# Reading a Nanobody Interface on an SseB Family Protein

The target is an SseB family protein from Mesobacillus zeae, and the sequence shown may be one domain of it. The binder is a nanobody, a single antibody domain that reaches its target mainly through three loops, CDR1, CDR2 and CDR3. The site poses a mixed chemical problem. Part of it is a helical surface with greasy side chains beside threonines and lysines, and part is loop, where polar groups and exposed backbone want hydrogen-bonding partners. A binder has to satisfy both.

Target sequence: MTRLDENINNQTGSTQTKLNPLEKSLLAAITSSDKIGDFYMMFKDSEILVLGQGREEKPDAFYLRYIEYENQVTIPVFSSLFALKQYIDQESSYSAISVQELLAIADPSASLLLNPGTTLTKLFVKKELEMLRTGEIIRLFQGK

Starting nanobody sequence: EVQLVESGGGLVQAGGSLRLSCVASGITISNRFMAWYRQPPGNERDWVATISNSDELYADSVKGRFTVSRDNAKNTLYLQMNSLEPEDTATYYCWDIELKIWGQGTLVTVSS

Folding the sequences together gives this model.
């Protein structure tokens, strides 16, 4: 009996069947700089997933999970449950939150990392988040 | 070594059609995020089309005329170009979004 070597290509990113509007907008912005403004407008008005961290002293409170990324305090955020599941190994608490609410409650010195470890990832640095809060980034990418 | 090789370019009259191919080696392209770009003579490289697992995106200038697709059995990305115009004259490139690698390009010339 001849043994066949089997090369199975398991691509977890390849199992997502449909991109949501935020993800489509990010893909467009990744491939064309002309689409970056549209992405910021979409992102600002989007709901995203965040990871929580439980604290024994206040079990009913939701505490954002922060990580270290490139020597920066960073909040991992996700455009879909699929993207979140690509990041976590084990069961984790998570919640849906509007981007505007996240920007209001998050540590203002933190970065955001959208969809870590996936093709549709984006790091938002501190200055970029400040410009999102004020709307300045929208004006920068709209034609004058 | 991952390589992308474009082919299928050539001279075509306005209104004509052409199909470009991008054959990949060293990587399996099924369900990968890939794109077509073009560089008109003397100009910057412009985005043309993107394919993801389930979605296709197009630049406004080519919507309705161009179609991006792939054949997983041949490990090949395609760009079907219909109703070609002189403004479509360019060197066309395929690009793997995740690996950030380019092919060497194939020239398309559309005569009036």
């Amino acid at each position: 009996m001849t043994r066949l070597d089997e090369n199975i290509n398991n691509q977890t990113g390849s199992t997502q069947t449909k991109l949501n509007p935020l993800e489509k907008s990010l893909l467009a912005a990744i491939t064309s700089s002309d689409k970056i403004g549209d992405f910021y407008m979409m992102f600002k008005d989007s709901e995203i997933l965040v990871l929580g961290q439980g604290r024994e002293e206040k079990p009913d409170a939701f505490y954002l999970r922060y990580i270290e990324y490139e020597n920066q305090v960073t909040i991992p955020v996700f455009s879909s449950l699929f993207a979140l599941k690509q990041y976590i190994d084990q069961e984790s608490s998570y919640s849906a939150i509007s981007v505007q609410e996240l920007l209001a409650i998050a540590d203002p010195s933190a970065s955001l990392l959208l969809n870590p470890g996936t093709t549709l990832t984006k790091l938002f640095v501190k200055k970029e988040l400040e410009m999102l809060r004020t709307g300045e980034i929208i004006r920068l990418f709209q034609g004058k | 070594e991952v390589q992308l090789v474009e082919s299928g370019g050539g001279l075509v009259q306005a209104g004509g059609s052409l199909r470009l191919s991008c054959v990949a080696s060293g990587i399996t392209i099924s369900n990968r995020f890939m794109a077509w770009y073009r560089q008109p003579p003397g100009n910057e490289r412009d985005w043309v089309a993107t394919i993801s697992n389930s979605d296709e995106l197009y630049a406004d200038s080519v919507k309705g005329r161009f179609t991006v697709s792939r054949d997983n059995a041949k490990n090949t990305l395609y760009l079907q170009m219909n109703s070609l115009e002189p403004e479509d004259t360019a060197t066309y490139y395929c690009w793997d979004i995740e690996l950030k690698i380019w092919g060497q390009g194939t020239l398309v010339t559309v005569s009036s």

Numbering runs sequentially along each chain as shown, so the nanobody numbers are not those of a standard antibody scheme.

On the target, Lys24, Leu27, Ala28, Ile30, Thr31 and Lys35 lie in helices, while Gln16 to Leu19, Ser32, Thr119 and Leu120 lie in loops. In the starting model, the binder's Phe33 (CDR1) sat against Leu27, Thr119 and Leu120, and Ile97 (CDR3) against Thr31. CDR2 supplied Thr50, Asn53, Asp55 and Leu57. Framework residues Tyr37 and Trp47 met the target around Thr31 and Ser32.

The structures are computed models, and the effect of each edit was likewise judged by computation on the interface, not by experiment, so whether any version really binds is unknown. Each variant is compared with the parent, the best design up to that point. An edit joined the parent only if the variant was predicted to be better.

## Ile97Gln

Under Ile97Gln, in CDR3, the predicted affinity of this binder moved sharply downward. In the parent, Ile97 rested against the target's Thr31, a contact between the isoleucine's greasy surface and the threonine's methyl-bearing side chain. The model gave no dependable placement for the glutamine. A likely reason is that glutamine's polar amide was a poor replacement for a purely hydrophobic side chain here.

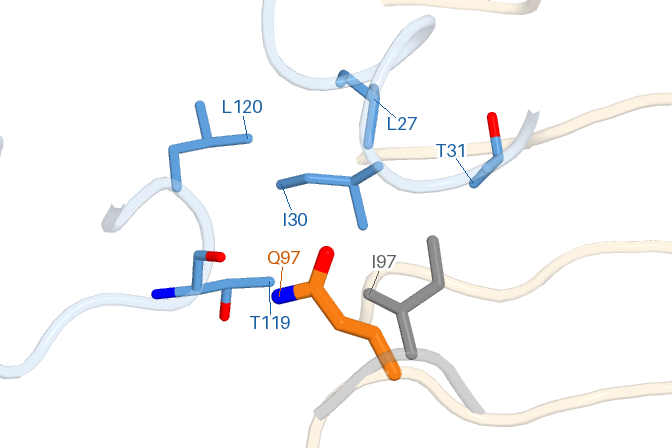
Ile97Gln in close-up, with the old side chain gray, the new one orange and target residues including Leu27, Thr31 and Thr119 blue, the variant laid onto the parent's pose. In every panel, a dashed line is a polar contact in that particular model; only those that persist from model to model count as bonds in the text.

## Ser52Trp

According to the prediction, Ser52Trp, in CDR2, made the binder much worse at holding the target. Ser52 was a small residue that only grazed the target's Leu19 and Leu27. Tryptophan is the largest side chain of all, and the model could not place it with confidence. Its bulk probably did not fit where serine had made only light contact, even though leucines were close by.

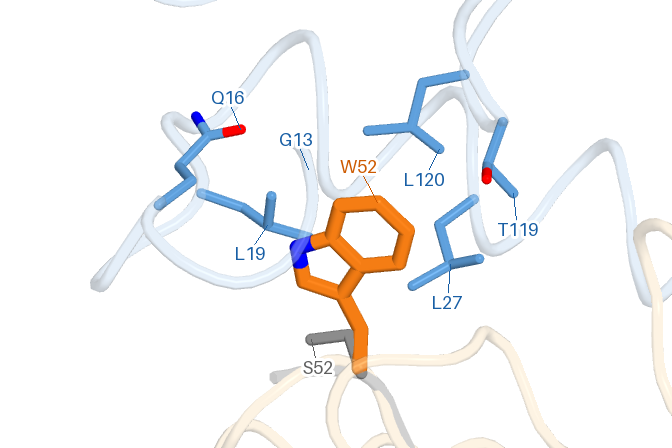
Ser52Trp laid onto the parent's pose, near target residues Gln16, Leu19 and Leu27.

## Ser30Val and Glu98Phe

Together, Ser30Val in CDR1 and Glu98Phe in CDR3 appeared to impair predicted binding to the target, by a plain margin rather than a large one. Ser30 had no lasting contact with the target, and Glu98 only brushed Thr119. Neither new side chain settled into a trustworthy position. Both edits swapped a polar residue for a hydrophobic one, which may have suited this polar edge badly, but the pair was tried together and the loss cannot be assigned to either.

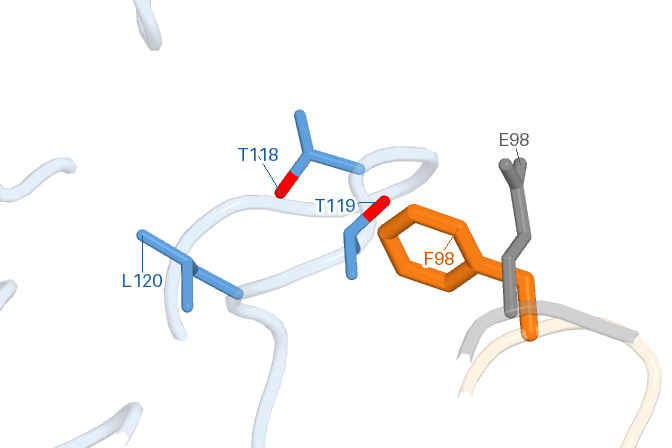
Glu98Phe laid onto the parent's pose, beside target residues Thr118, Thr119 and Leu120.

## Phe33Met and Ile97Val

With Phe33Met in CDR1 and Ile97Val in CDR3 combined, the predicted affinity showed a large decline from the parent. Phe33 had covered the target's Leu27, Thr119 and Leu120, and Ile97 had touched Thr31. All the replacements were still hydrophobic, yet neither had a reliable modelled position. The variant gave up an aromatic ring and trimmed the isoleucine, so lost contact area is a plausible cause. Which edit mattered more remains open.

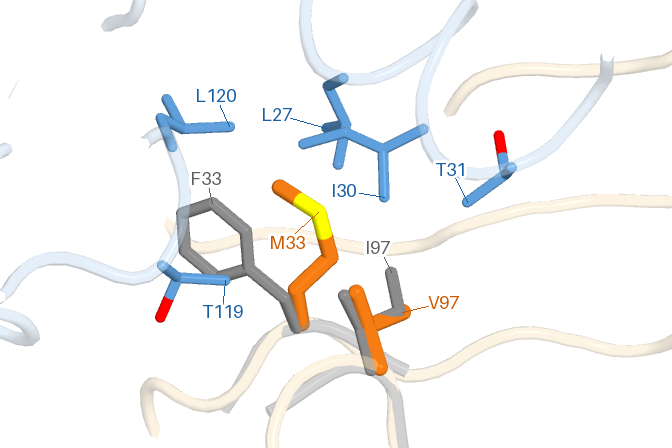
Phe33Met and Ile97Val laid onto the parent's pose, with target residues Leu27, Thr31, Thr119 and Leu120.

## Thr50Met

Under Thr50Met, in CDR2, the predicted affinity moved a long way downward. Thr50 had done two jobs in the parent: it lay against the target's Leu27 and Thr31, and it hydrogen-bonded to Thr31. Methionine is longer and hydrophobic, and its placement in the model was uncertain. It has no hydroxyl group, so the loss of that hydrogen bond probably contributed.

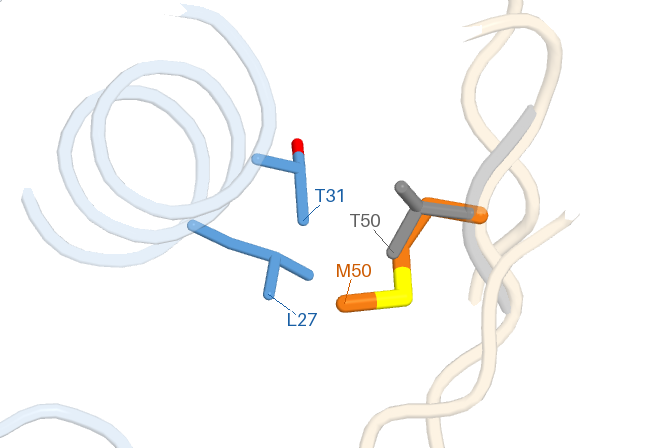
Thr50Met laid onto the parent's pose, facing target residues Leu27 and Thr31.

## Asn31Ser and Ser54Arg

According to the prediction, Asn31Ser in CDR1 and Ser54Arg in CDR2 jointly made the binder much worse at holding the target. Asn31 had no stable partner on the target, while Ser54 lightly touched Thr17, Lys18 and Leu19. The model was unsure where either new residue belonged. Arginine brought a positive charge close to the target's Lys18, and repulsion between like charges may have played a part, though the paired edit does not isolate it.

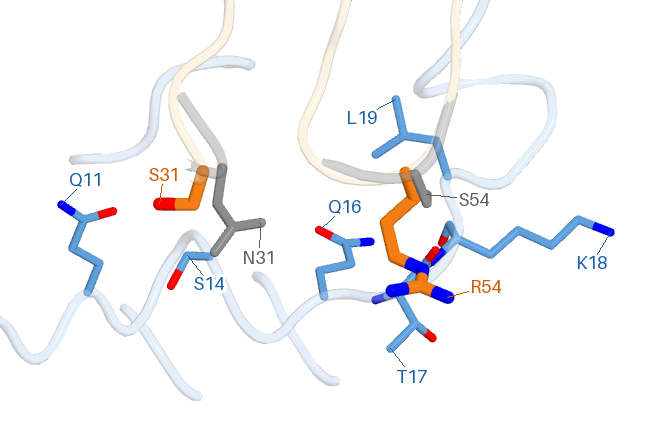
Asn31Ser and Ser54Arg laid onto the parent's pose, near target residues Gln16, Thr17, Lys18 and Leu19.

## Thr50Val and Leu57Thr

As a pair, Thr50Val and Leu57Thr, both in CDR2, appeared to impair predicted binding severely. Thr50 had contacted Leu27 and Thr31 and hydrogen-bonded to Thr31; Leu57 had sat on Leu27 and Ala28. Neither replacement was placed with confidence. In effect, the variant put a hydrophobic residue where a hydroxyl had been in use and a more polar one where grease had been in use. That double mismatch may explain the result, but the two effects cannot be separated.

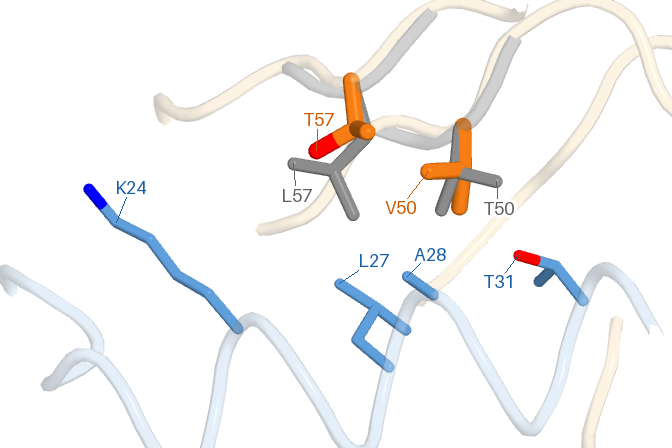
Thr50Val and Leu57Thr laid onto the parent's pose, with target residues Lys24, Leu27, Ala28 and Thr31.

## Ser52Ile

For Ser52Ile, in CDR2, the prediction was a large decline in affinity from the parent. The starting point was the same small serine, grazing Leu19 and Leu27 on the target. Isoleucine is far smaller than tryptophan and might have been expected to enjoy the company of leucines, but its modelled position was no more certain. The likeliest common thread is size: both side chains are bulkier than serine.

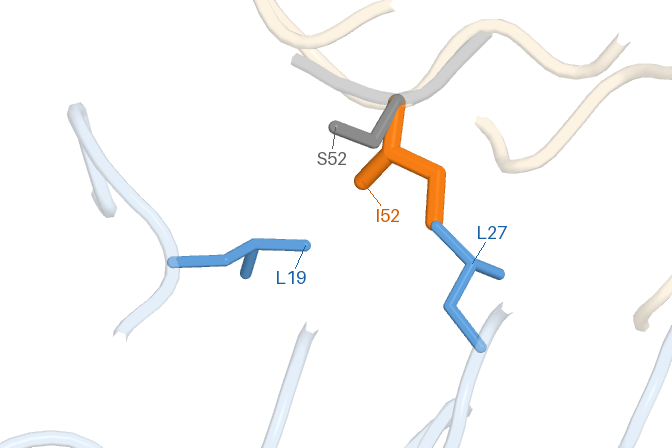
Ser52Ile laid onto the parent's pose, with target residues Leu19 and Leu27.

## Asn31Asp

Under Asn31Asp, in CDR1, the predicted affinity dropped steeply. The edit barely changed the side chain's size but gave it a negative charge. Asn31 had made no steady contact with the target, and the aspartate had no dependable pose either. The contacts therefore do not explain why so small a change, at a residue with no clear role at the interface, was predicted to cost so much.

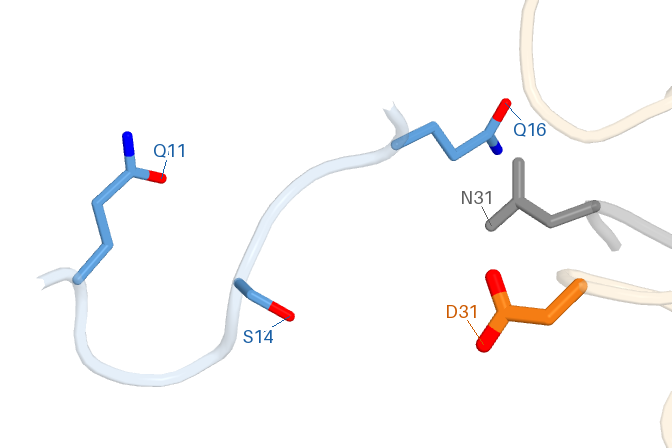
Asn31Asp, near target residues Gln11, Ser14 and Gln16.

## Asn53Pro

According to the prediction, Asn53Pro, in CDR2, made the binder better at holding the target, by a plain margin, and proline became part of the parent. The asparagine side chain had hydrogen-bonded to the backbone of the target's Gln16. Proline's side chain cannot do that; instead it lay directly against Gln16. Proline is also rigid, so a steadier loop may have helped make up for the lost hydrogen bond.

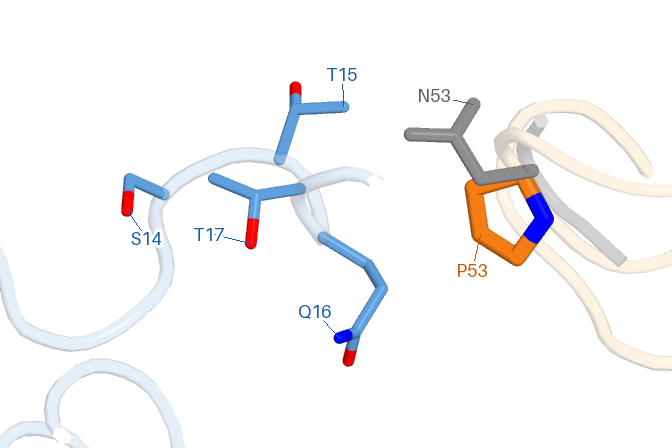
Asn53Pro, beside target residues Ser14, Thr15, Gln16 and Thr17.

## Leu57Asn

Leu57Asn, in CDR2, appeared to impair predicted binding by a large margin. In the new parent, Leu57 covered Lys24, Leu27 and Ala28 on the target. With asparagine there, the model put the binder in a different pose, where Asn57 hydrogen-bonded to the backbone of the target's Asn71 and to Gln72. A polar side chain was probably a poor match for the original greasy patch, and its new hydrogen bonds did not make up for the loss.

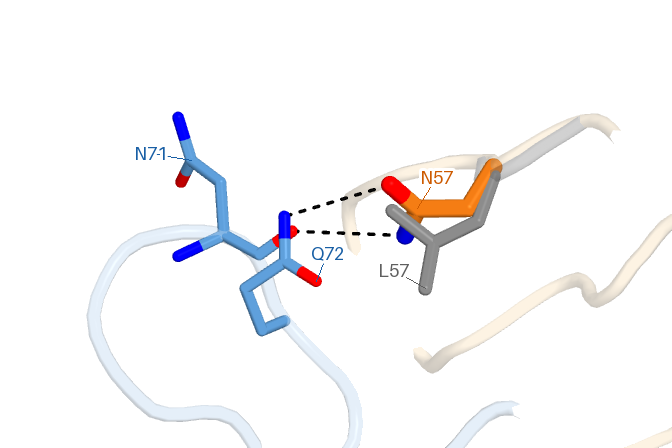
Leu57Asn in its new pose, with the old binder laid onto it and target residues Asn71 and Gln72 shown.

## Ser54Phe and Glu98Tyr

Ser54Phe in CDR2 and Glu98Tyr in CDR3, made together, brought a large predicted decline in affinity from the parent. Ser54 now had a definite role, its side chain hydrogen-bonding to the backbone of the target's Thr17, while Glu98 still only skimmed Thr119. The model could not fix either aromatic ring in place. Phenylalanine cannot form the hydrogen bond that serine made, which may account for some of the loss, but the share due to Glu98Tyr is unknown.

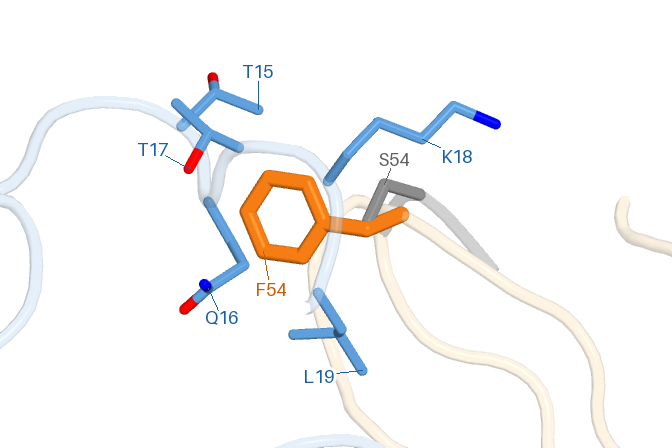
Ser54Phe laid onto the parent's pose, near target residues Gln16, Thr17, Lys18 and Leu19.

## Leu57Ala

Under Leu57Ala, in CDR2, the predicted affinity again moved far downward. Alanine keeps the hydrophobic character of leucine but removes most of its bulk. The leucine had reached Lys24, Leu27 and Ala28 on the target; the alanine had no well-defined placement. Being nonpolar was evidently not enough in the model, and the side chain was probably too small to cover the patch.

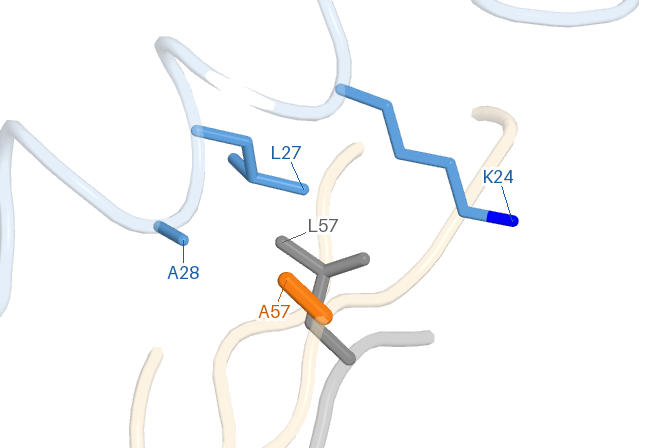
Leu57Ala, with target residues Lys24, Leu27 and Ala28.

## Asp55Asn

According to the prediction, Asp55Asn, in CDR2, made the binder much worse at holding the target. Asp55 was a busy residue: it formed a salt bridge with the target's Lys24, hydrogen-bonded to the backbone of Leu19 and lay against Leu19's side chain. Asparagine has nearly the same size but no charge, and its position was poorly determined. Because so little else changed, the missing negative charge opposite Lys24 is the natural suspect.

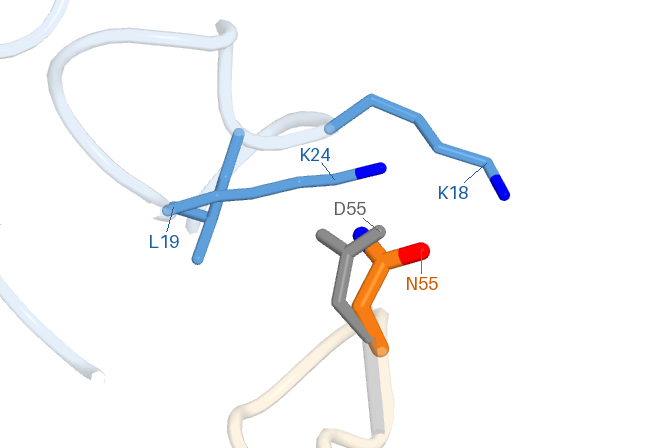
Asp55Asn laid onto the parent's pose, facing target residues Lys18, Leu19 and Lys24.

## Ser52Thr and Asp55Lys

In combination, Ser52Thr and Asp55Lys, both in CDR2, appeared to impair predicted binding heavily. Threonine is only a little larger than serine, which had grazed Leu19 and Leu27. Asp55Lys was more drastic, replacing the negative partner of the target's Lys24 with a positive one. Neither new side chain had a credible modelled position. Repulsion between the two lysines is a reasonable explanation, though the contribution of Ser52Thr was not tested separately.

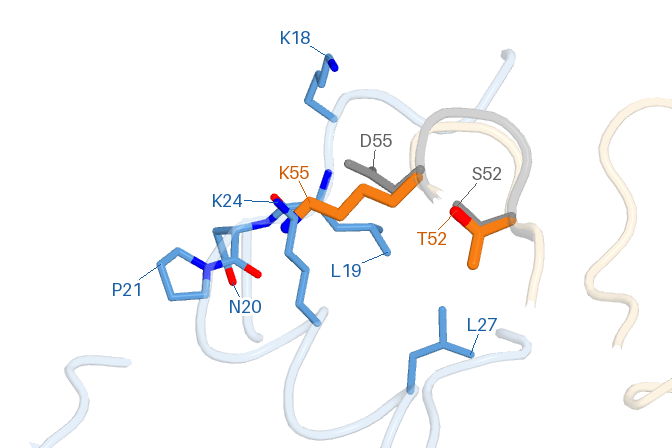
Ser52Thr and Asp55Lys laid onto the parent's pose, with target residues Leu19, Lys24 and Leu27.

## Pro53Thr

For Pro53Thr, in CDR2, the predicted affinity was a plain decline from the parent. This edit revisited the position where proline had replaced asparagine. Proline had lain firmly against the target's Gln16, whereas threonine only grazed it and gained no hydrogen bond to the target. The weaker contact with Gln16 fits the poorer prediction.

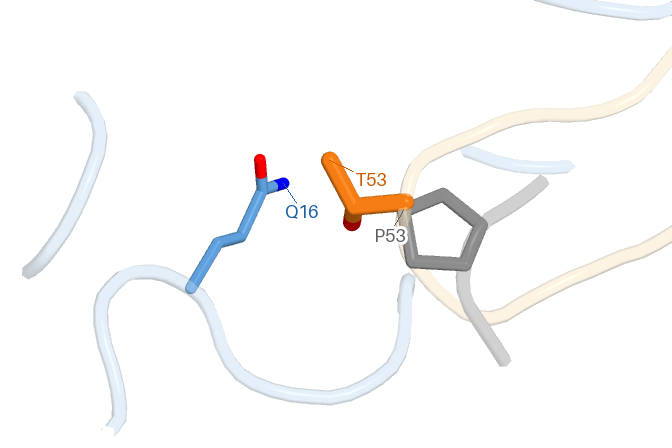
Pro53Thr, beside target residue Gln16.

## Leu57Ile and Glu98Asp

Under Leu57Ile in CDR2 and Glu98Asp in CDR3 together, the predicted affinity moved plainly upward, and both edits entered the parent. Ile57 kept the contacts with the target's Leu27 and Ala28 but gave up the one with Lys24, which Asp55 now touched more fully. Asp98 hydrogen-bonded to Thr119 and lay against it, where glutamate had only brushed past. Elsewhere, framework residue Asp60 formed a salt bridge with the target's Lys35, and Ile97 added contact with Thr119. The shorter acidic side chain may have suited Thr119 better, but the gain belongs to the pair.

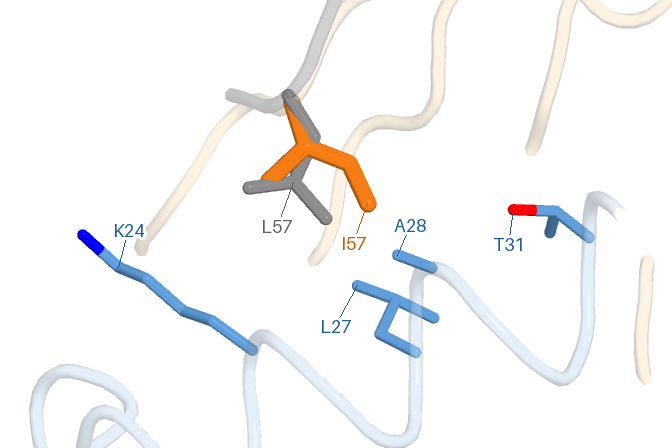
Leu57Ile, with target residues Lys24, Leu27, Ala28 and Thr31.

## Ser52Asp and Pro53Ile

According to the prediction, Ser52Asp and Pro53Ile, neighbors in CDR2, together made the binder much worse at holding the target. Ser52 had lightly touched Leu19 and Leu27, and Pro53 had rested on Gln16. The model offered no convincing position for either replacement. A charged aspartate facing leucines is a likely mismatch, but the loss of proline could matter as well, and the variant does not tell them apart.

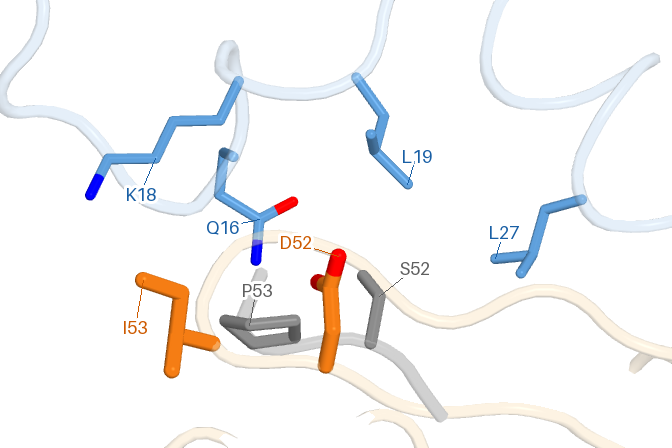
Ser52Asp and Pro53Ile, near target residues Gln16, Lys18, Leu19 and Leu27.

## The design that came out best

The best design overall carried Asn53Pro, Leu57Ile and Glu98Asp, and its predicted binding was far better than that of the starting nanobody. Confidence in its modelled interface is moderate.

Final nanobody sequence: EVQLVESGGGLVQAGGSLRLSCVASGITISNRFMAWYRQPPGNERDWVATISPSDEIYADSVKGRFTVSRDNAKNTLYLQMNSLEPEDTATYYCWDIDLKIWGQGTLVTVSS

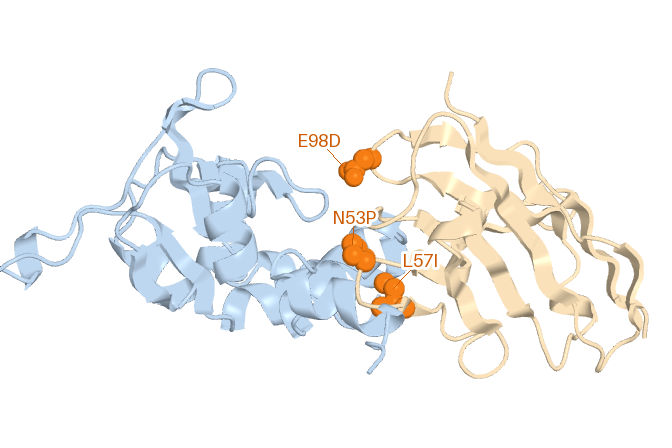
The whole final complex, with the target pale blue, the binder pale orange and the side chains that differ from the start shown as orange spheres.

## What this target wants from a binder

The predictions favor a binder that covers the greasy helical patch and answers the polar groups around it. At position 57, facing the target's Leu27 and Ala28, they favor a bulky aliphatic side chain: leucine served well and isoleucine was part of an improved pair, while alanine and asparagine each fared far worse alone. Ile97, against Thr31, should stay hydrophobic, since glutamine was strongly disfavored. Phe33 covers Leu27, Thr119 and Leu120 and seems worth keeping, although its only replacement was tested alongside another edit.

The polar positions are just as demanding. Asp55 pairs with Lys24, and losing its charge alone was predicted to be very costly. Thr50 both touches and hydrogen-bonds to Thr31, and methionine was a poor substitute. Position 53 favors proline against Gln16 over asparagine or threonine. At position 98, aspartate looks promising for Thr119, while the aromatic replacements appeared only in losing pairs; none of these edits was isolated.

Some places call for restraint. Position 52 should stay small, as tryptophan and isoleucine each did badly alone. Ser54 hydrogen-bonds to the backbone of Thr17 and is best left in place, though arginine and phenylalanine were tried there only in combinations. Asn31 is a caution: it shows no steady contact, yet a change to aspartate was predicted to be very harmful, for reasons the contacts do not reveal. In short, the predictions favor keeping the greasy contacts greasy, the negative charge opposite Lys24, and the side chains small where space seems short.